Antibody variants against a DUF302 protein

The target was the DUF302 domain-containing protein from Thermoanaerobacter.

Target sequence: MFDFTLTTYKKTKELIEDLKKELKEENFGVLWEFELHKKLAEKGLPYNHSVTILEVCNPNAAAKIIAIDPMASYFLPCKIVIIEDTKETKVGVLKLAQLFSHMDSDNVEIKDIAKEIEERLIKIINKVV

Starting antibody Fv, with its heavy chain (HC) and light chain (LC) each numbered sequentially: VH: QVQLQESGPGLVKPSETLSLTCTVSGFSVSKYPWHWVRQAPGKGLEWLGVIGDPERTNYNTPFTSRLTISVDTSKNQFSLKLSSVTAADTAVYYCARSYHQIIDHWGQGTLVTVSS VL: EIVLTQSPDFQSVTPKEKVTITCRASQSVYIRLHWYQQKPDQSPKLLIKHATYLESGIPSRFSGSGSGTDFTLTINSLEAEDAATYYCQQSAQVLTTFGQGTKLEIK

Predicted structure:
């Protein structure tokens, strides 16, 4: 299973406000907030779910990983995905350590940093739902 | 102190609609998610569904076509309707409250028997 | 759907013994697992929330552990009043589920 996902009654707007607060306390910046469903609608391709993608970054962790292997840029910045319908809101992350296991370097330090980032993001998601 | 009390008919005929009401004391029904859970005689707990804040409903998959949960804020109540019942729907029915998605308060339970 | 599987289904126990009940989730629920006690003819009662945190008023002989998929409820020195059925519940999803239950009986 490639993802860790929780569900909540909170709507996307409230959930994002709470996420930004908790991310800041854990030294993550939100680099980008992208409303995929709105972009699809602008292109005449309506979608019946609200889908928002947050690109988040802990700069110190990112700098360490890129310094070891810049190919890690394919998996960075980390994403928090928020999917809302009439029943619930899903919020989740990719299992980052599992993704990095596909890199040629198979570097233990990268895997350890990735696991720490993953655990901190899971903790943040748990606090806001 | 939060209190939950189930009420409704204890006997329902097959093919009819089971209808229960939970009366909430101590808090506004509009401020928390409210659950229905049942337990067939000698069996485990079976979650039926929830009505959340802001009034989102989620039903356990086997019940999506038969179950309705609703809120009456003027009476501080929420309710269950389960249509097309059979003997398999005989159970003790509990209403419950959740806080931060944890069910922390339960009603006393009411036995509903489905029989001719 | 997240399936919770408890073990054992039933256990006959002696007072003062240490009792361990397990709950396994079909996918990670992180720490969003809760334990309930149901005595005969009573409503369920919340014992432990978020895997390890005792609810107010619950005796300290109860403890919980685990994260991810594998969770344990422990009763460190069983008392006669602890004869009941115990359920785990996950709150990782709004579509919550209960384990099938573990019945403890006094020998």
């Amino acid at each position: 299973m490639f993802d860790f996902t929780l569900t909540t009654y909170k709507k996307t707007k409230e959930l994002i406000e709470d996420l930004k607060k908790e991310l800041k306390e854990e030294n993550f910046g939100v680099l980008w907030e992208f409303e995929l469903h709105k972009k699809l609608a602008e292109k005449g391709l309506p979608y019946n779910h609200s889908v928002t993608i947050l690109e988040v970054c802990n700069p110190n962790a990112a700098a360490k990983i890129i310094a070891i292997d810049p190919m890690a840029s394919y998996f960075l910045p980390c994403k928090i995905v928020i999917i809302e319908d009439t029943k619930e809101t899903k919020v989740g992350v990719l299992k980052l350590a599992q993704l990095f296991s596909h890199m040629d370097s198979d570097n233990v330090e990268i895997k350890d940093i990735a696991k720490e980032i993953e655990e901190r993001l899971i903790k943040i998601i748990n606090k806001v739902v | 102190q939060v209190q939950l009390q189930e009420s409704g008919p204890g006997l329902v005929k097959p093919s009819e609609t089971l209808s229960l009401t939970c009366t909430v004391s101590g808090f506004s029904v509009s401020k928390y998610p409210w659950h229905w859970v049942r337990q067939a005689p000698g069996k485990g707990l079976e979650w039926l569904g929830v009505i959340g804040d802001p009034e989102r409903t989620n039903y356990n998959t086997p019940f999506t076509s038969r179950l309705t949960i609703s809120v009456d804020t003027s009476k501080n109540q929420f309710s269950l309707k389960l249509s097309s019942v059979t003997a398999a729907d005989t159970a003790v029915y509990y209403c419950a409250r959740s806080y931060h998605q944890i069910i922390d308060h339960w009603g006393q339970g009411t036995l509903v028997t489905v029989s001719s | 759907e997240i399936v919770l599987t408890q073990s054992p289904d039933f256990q006959s126990v002696t007072p003062k013994e240490k009792v361990t009940i397990t709950c396994r989730a079909s996918q990670s629920v992180y720490i969003r697992l809760h334990w309930y006690q149901q005595k005969p003819d009573q409503s369920p009662k919340l014992l432990i929330k978020h895997a390890t945190y005792l609810e107010s008023g619950i005796p300290s002989r109860f403890s919980g552990s685990g994260s991810g998929t594998d969770f344990t409820l422990t009763i460190n020195s069983l008392e006669a009043e602890d004869a009941a059925t115990y359920y785990c519940q996950q709150s990782a999803q709004v579509l919550t589920t209960f384990g099938q239950g573990t019945k403890l009986e006094i020998k």

All structures and outcomes described here were predicted by computation and assessed at the binding interface, not measured.

The first variant, LC A92P/Q93T in CDR-L3, ranked far worse than the starting design, which remained the incumbent. LC A92 had formed a backbone-to-backbone hydrogen bond with T7, in a strand of the target, and LC Q93 had rested against the same threonine. The mutant could not be placed reliably on the target. Proline restricts the backbone and lacks an amide hydrogen, so it may have disrupted the pairing, but this variant did not separate the two mutations.

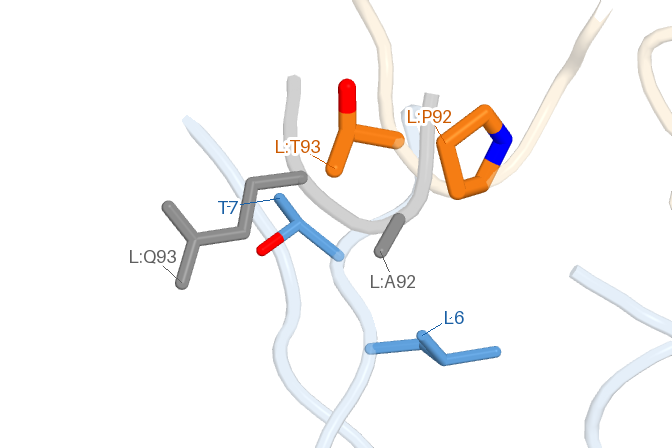
LC A92P/Q93T near target L6 and T7, with old side chains in gray, new ones in orange and target residues in blue. Here and below, any dashes link polar atoms that lie close in one sampled model; the description keeps to bonds found in a majority of the models.

HC G52V with LC Y53E scored above the starting design, and both mutations were carried forward. In CDR-H2, glycine had only grazed target Y9, whereas valine packed against it. LC position 53, in CDR-L2, made no consistent contact with either side chain. Meanwhile HC R56 lost a salt bridge to target E84, a hydrogen bond to the D85 backbone and its packing against K87. New hydrophobic contact with the tyrosine plausibly outweighed these losses, although neither mutation was tested alone.

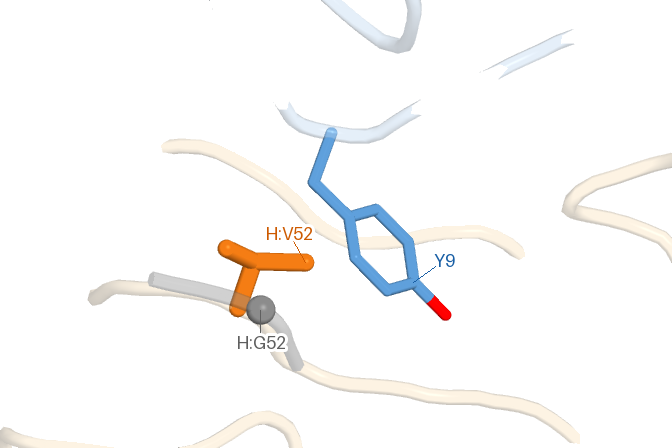
HC G52V beside target Y9.

On its own, LC A92P was predicted to impair binding severely. The backbone hydrogen bond to target T7 again gave way to a model with no dependable binding position. Proline alone was therefore enough to do the damage, probably because this part of CDR-L3 must adopt a shape that pairs with the target strand.

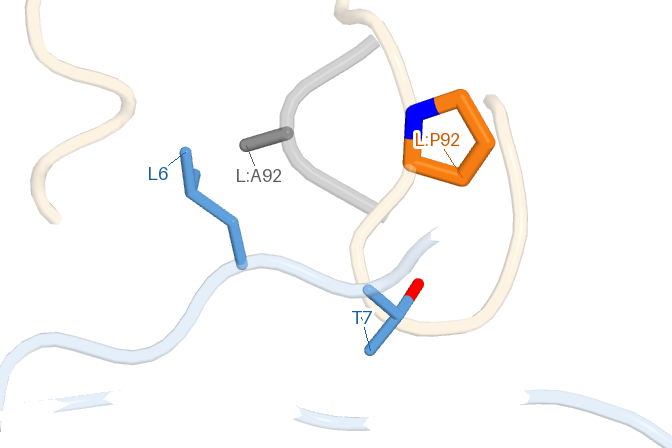
LC A92P laid onto the earlier design's pose, with target L6 and T7.

HC N58D, in CDR-H2, ranked worse than the incumbent. Asparagine had lain against target K87 and hydrogen-bonded to its backbone. Aspartate kept neither contact and brought a negative charge close to target E88. The two side chains are nearly the same size, so the likely causes were repulsion and the loss of a hydrogen-bond donor. Added packing of HC R56 against target Y9 and K87 did not compensate.

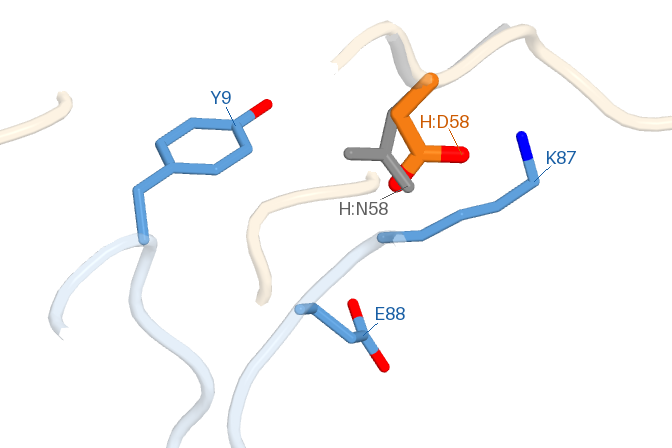
HC N58D with target Y9, K87 and E88.

Combining HC N58E with LC V94Y was predicted to be strongly deleterious. Besides the contacts of HC N58 with target K87, this put at risk those of LC V94 in CDR-L3, which had nestled against target T7, T8 and Y9 and bonded to T7 through its backbone. No trustworthy complex emerged. Glutamate may have repelled target E88, and tyrosine may have been too bulky for the valine's place, but their shares could not be separated.

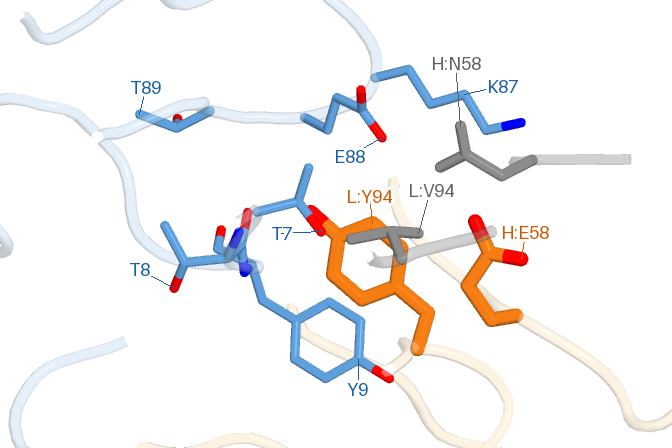
LC V94Y and HC N58E with target T7 to Y9 and K87 to T89.

HC P54D was predicted to improve binding and joined the incumbent. The CDR-H2 proline had made no lasting contact, while aspartate just reached target K11. A negative charge near lysine could be favorable, and removing proline could let the loop relax. So slight a contact left both explanations tentative.

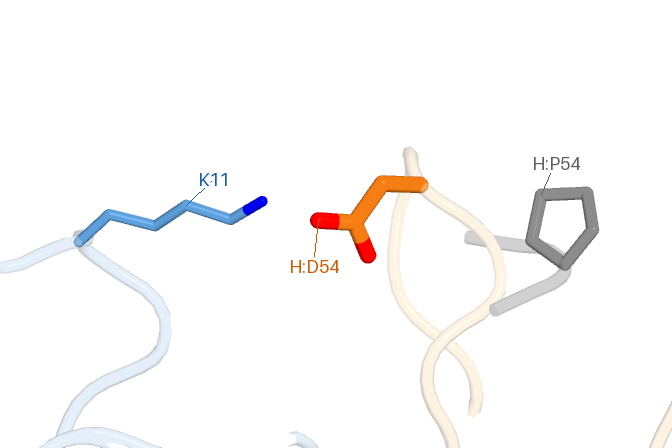
HC P54D near target K11, with the old binder laid onto the new pose.

The CDR-L1 variant LC S28W/R32F scored far below the new incumbent. LC S28 had touched target F4. LC R32 had packed against target L6 and V129 and hydrogen-bonded to both the side chain and backbone of N126. With two aromatic replacements, the antibody's placement became uncertain. Phenylalanine cannot supply arginine's hydrogen bonds, and tryptophan needs much more room than serine, so either or both could have been responsible.

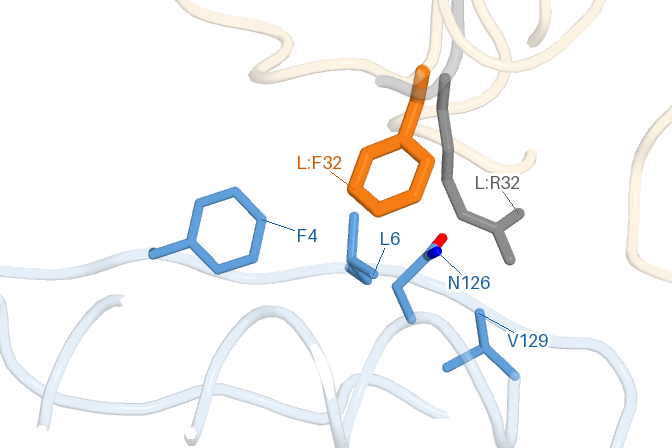
LC R32F among target F4, L6, N126 and V129.

LC Y30H also ranked far worse. This CDR-L1 tyrosine had spanned two parts of the target, contacting F4 in the strand and I122, K123 and N126 in a helix. Histidine kept F4 and I122 and hydrogen-bonded to N126, but lost K123, and LC S28 came away from F4. Gains elsewhere, including a hydrogen bond from HC Q101 to target T8, did not rescue the variant. The smaller, more polar ring probably covered this surface less well.

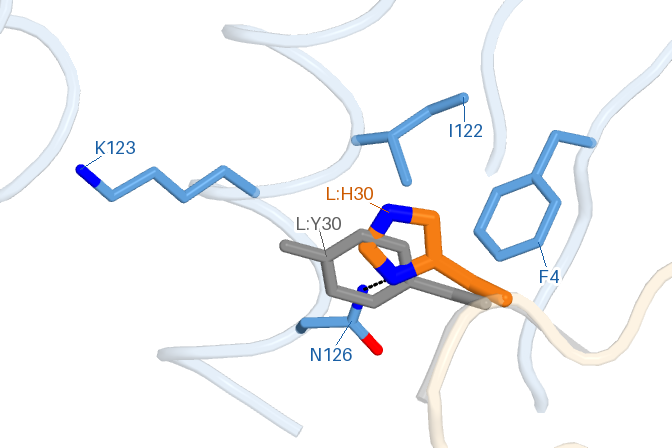
LC Y30H with target F4, I122, K123 and N126.

At the same position, LC Y30S was predicted to be harmful. Serine still touched target F4 and hydrogen-bonded to N126, and HC Q101 again bonded to target T8, but the packing against the helix was gone. In neither variant did new hydrogen bonds appear to replace tyrosine's broad coverage. The contacts did not explain why serine suffered less than histidine.

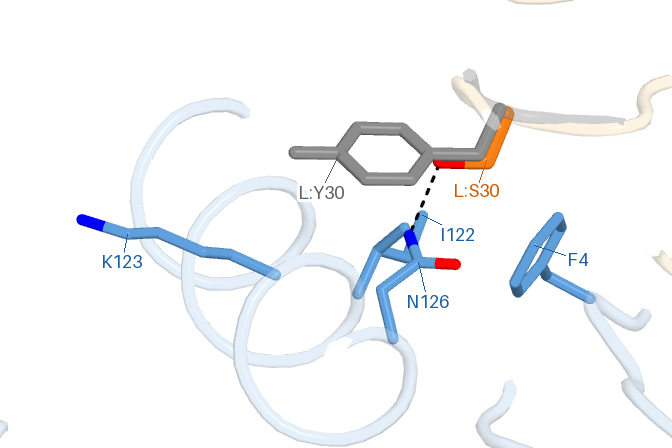
LC Y30S with target F4, I122, K123 and N126.

LC I31N was predicted to be neutral and was not kept. The CDR-L1 isoleucine had only brushed target N126, and asparagine formed a hydrogen bond with it. Polar groups give up bonds to water when they pair, which may be why the new bond brought no clear benefit.

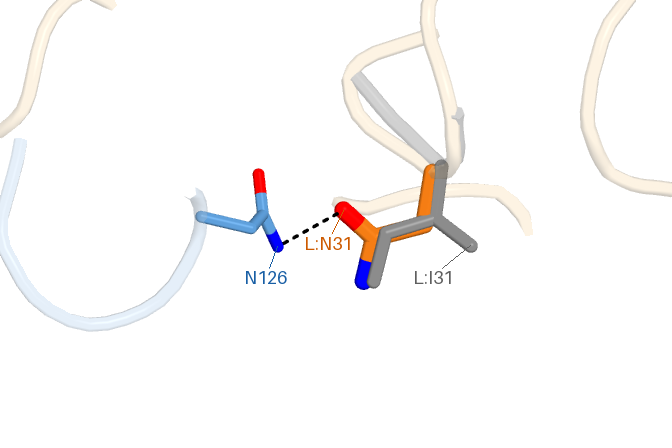
LC I31N beside target N126.

With LC S28M, the antibody ranked about level with the incumbent, and serine was retained. Both side chains lay against target F4. This CDR-L1 position evidently had room for a longer, flexible hydrophobic residue, but methionine found no additional partner.

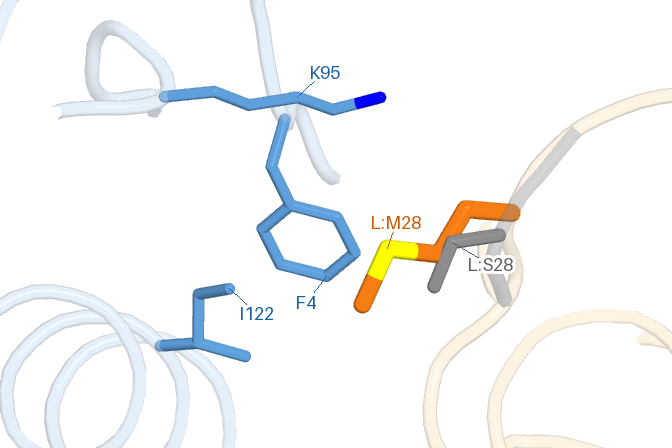
LC S28M near target F4, K95 and I122.

HC R56F scored below the incumbent. At this stage the CDR-H2 arginine hydrogen-bonded to the backbone of target Y9 and leaned on K87. Phenylalanine lost both contacts and merely skimmed target K11 and T86, and a new bond from LC R32 to the target V129 backbone did not make up for it. A rigid ring with no hydrogen-bond donor seemed poorly suited to these polar loops.

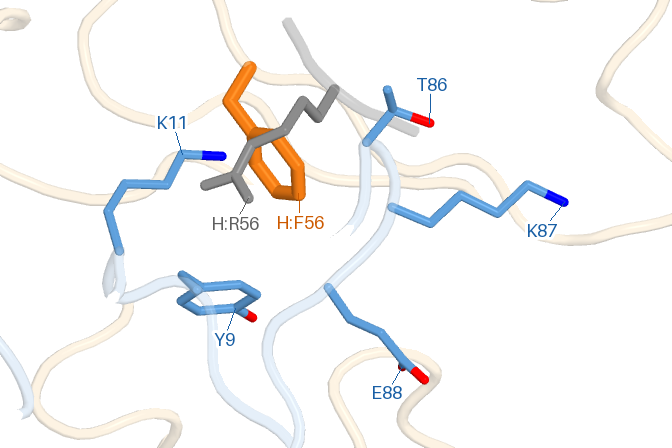
HC R56F among target Y9, K11, T86, K87 and E88.

HC R56M was likewise predicted to impair binding. Methionine packed against target Y9 but neither bonded to its backbone nor kept the K87 contact. Since both a flexible and a rigid hydrophobic residue fell short, the position probably benefited from arginine's combination of reach and hydrogen bonding.

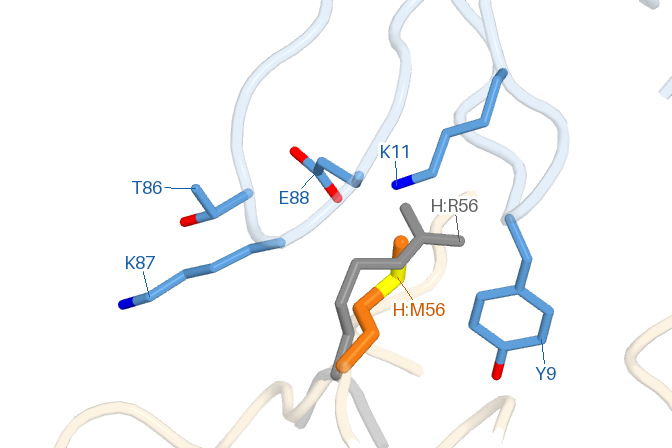
HC R56M among target Y9, K11, T86, K87 and E88.

LC T96P ranked better and was carried forward. Neither threonine nor proline made a stable target contact at this CDR-L3 position, but the interface shifted elsewhere. LC V94 gained contact with target E88, and HC R56 with target Y9. HC P33 and V50 stopped packing against Y9, and HC N58 lost its hydrogen bond to the target K87 backbone. Proline may have steadied a useful loop shape, though this mixed exchange of contacts did not itself explain the gain.

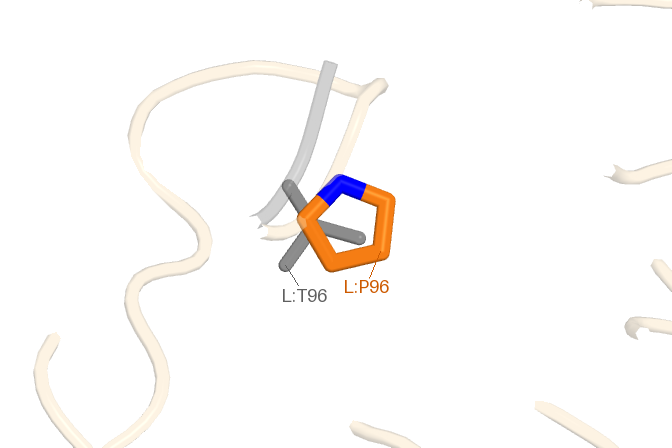
LC T96P, with no target residue close enough to be drawn.

LC A92V was predicted to be deleterious relative to that incumbent. Valine preserved the backbone hydrogen bond with target T7 and added packing against L6, and HC D54 gained a salt bridge to target K11. However, LC S28 lost contact with target F4. The branched side chain may have nudged the light chain out of its preferred position, but the contacts gave no clear explanation.

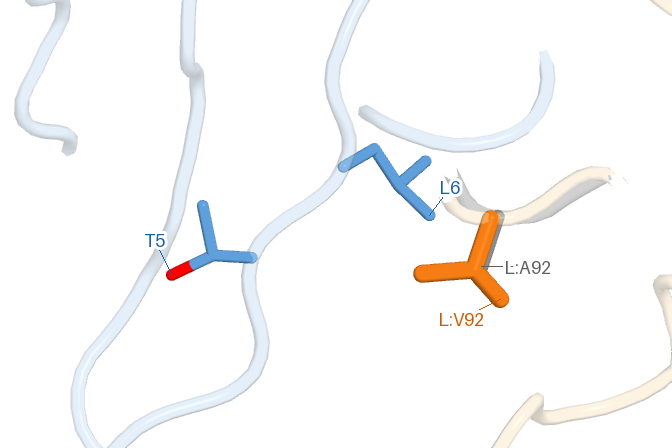
LC A92V next to target T5 and L6.

The best design overall carried HC G52V/P54D and LC Y53E/T96P. It ranked far better than the start, and its interface was predicted with confidence.

Final sequence: VH: QVQLQESGPGLVKPSETLSLTCTVSGFSVSKYPWHWVRQAPGKGLEWLGVIVDDERTNYNTPFTSRLTISVDTSKNQFSLKLSSVTAADTAVYYCARSYHQIIDHWGQGTLVTVSS VL: EIVLTQSPDFQSVTPKEKVTITCRASQSVYIRLHWYQQKPDQSPKLLIKHATELESGIPSRFSGSGSGTDFTLTINSLEAEDAATYYCQQSAQVLPTFGQGTKLEIK

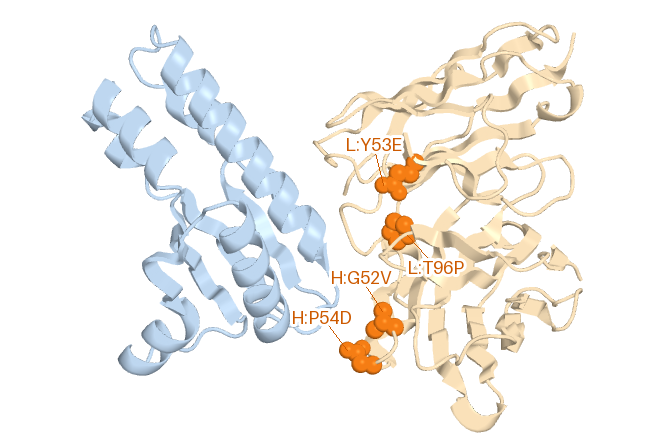
The whole final complex, with the target in pale blue, the binder in pale orange and side chains that differ from the start as orange spheres.

Taken together, the predictions favored a light chain that paired with the target strand at T7 and also reached the neighboring helix. In CDR-L3 this meant a small alanine at LC 92, a compact valine at LC 94 and proline at LC 96, outside direct contact. In CDR-L1 it meant tyrosine at LC 30 to cover target F4 and the helix, with arginine at LC 32 bonding to target N126. The evidence for LC 32 and 94 came only from contacts and paired mutations. Methionine at LC 28 and asparagine at LC 31 were tolerated without benefit.

On the heavy chain, the predictions favored a CDR-H2 fitted to the target loops around Y9 and K87: arginine at HC 56, neutral asparagine at HC 58, aspartate at HC 54 near target K11, and probably valine at HC 52, which was tested only alongside LC Y53E. They argued against proline or valine at LC 92, smaller polar residues at LC 30, hydrophobic replacements at HC 56 and negative charge at HC 58, beside target E88.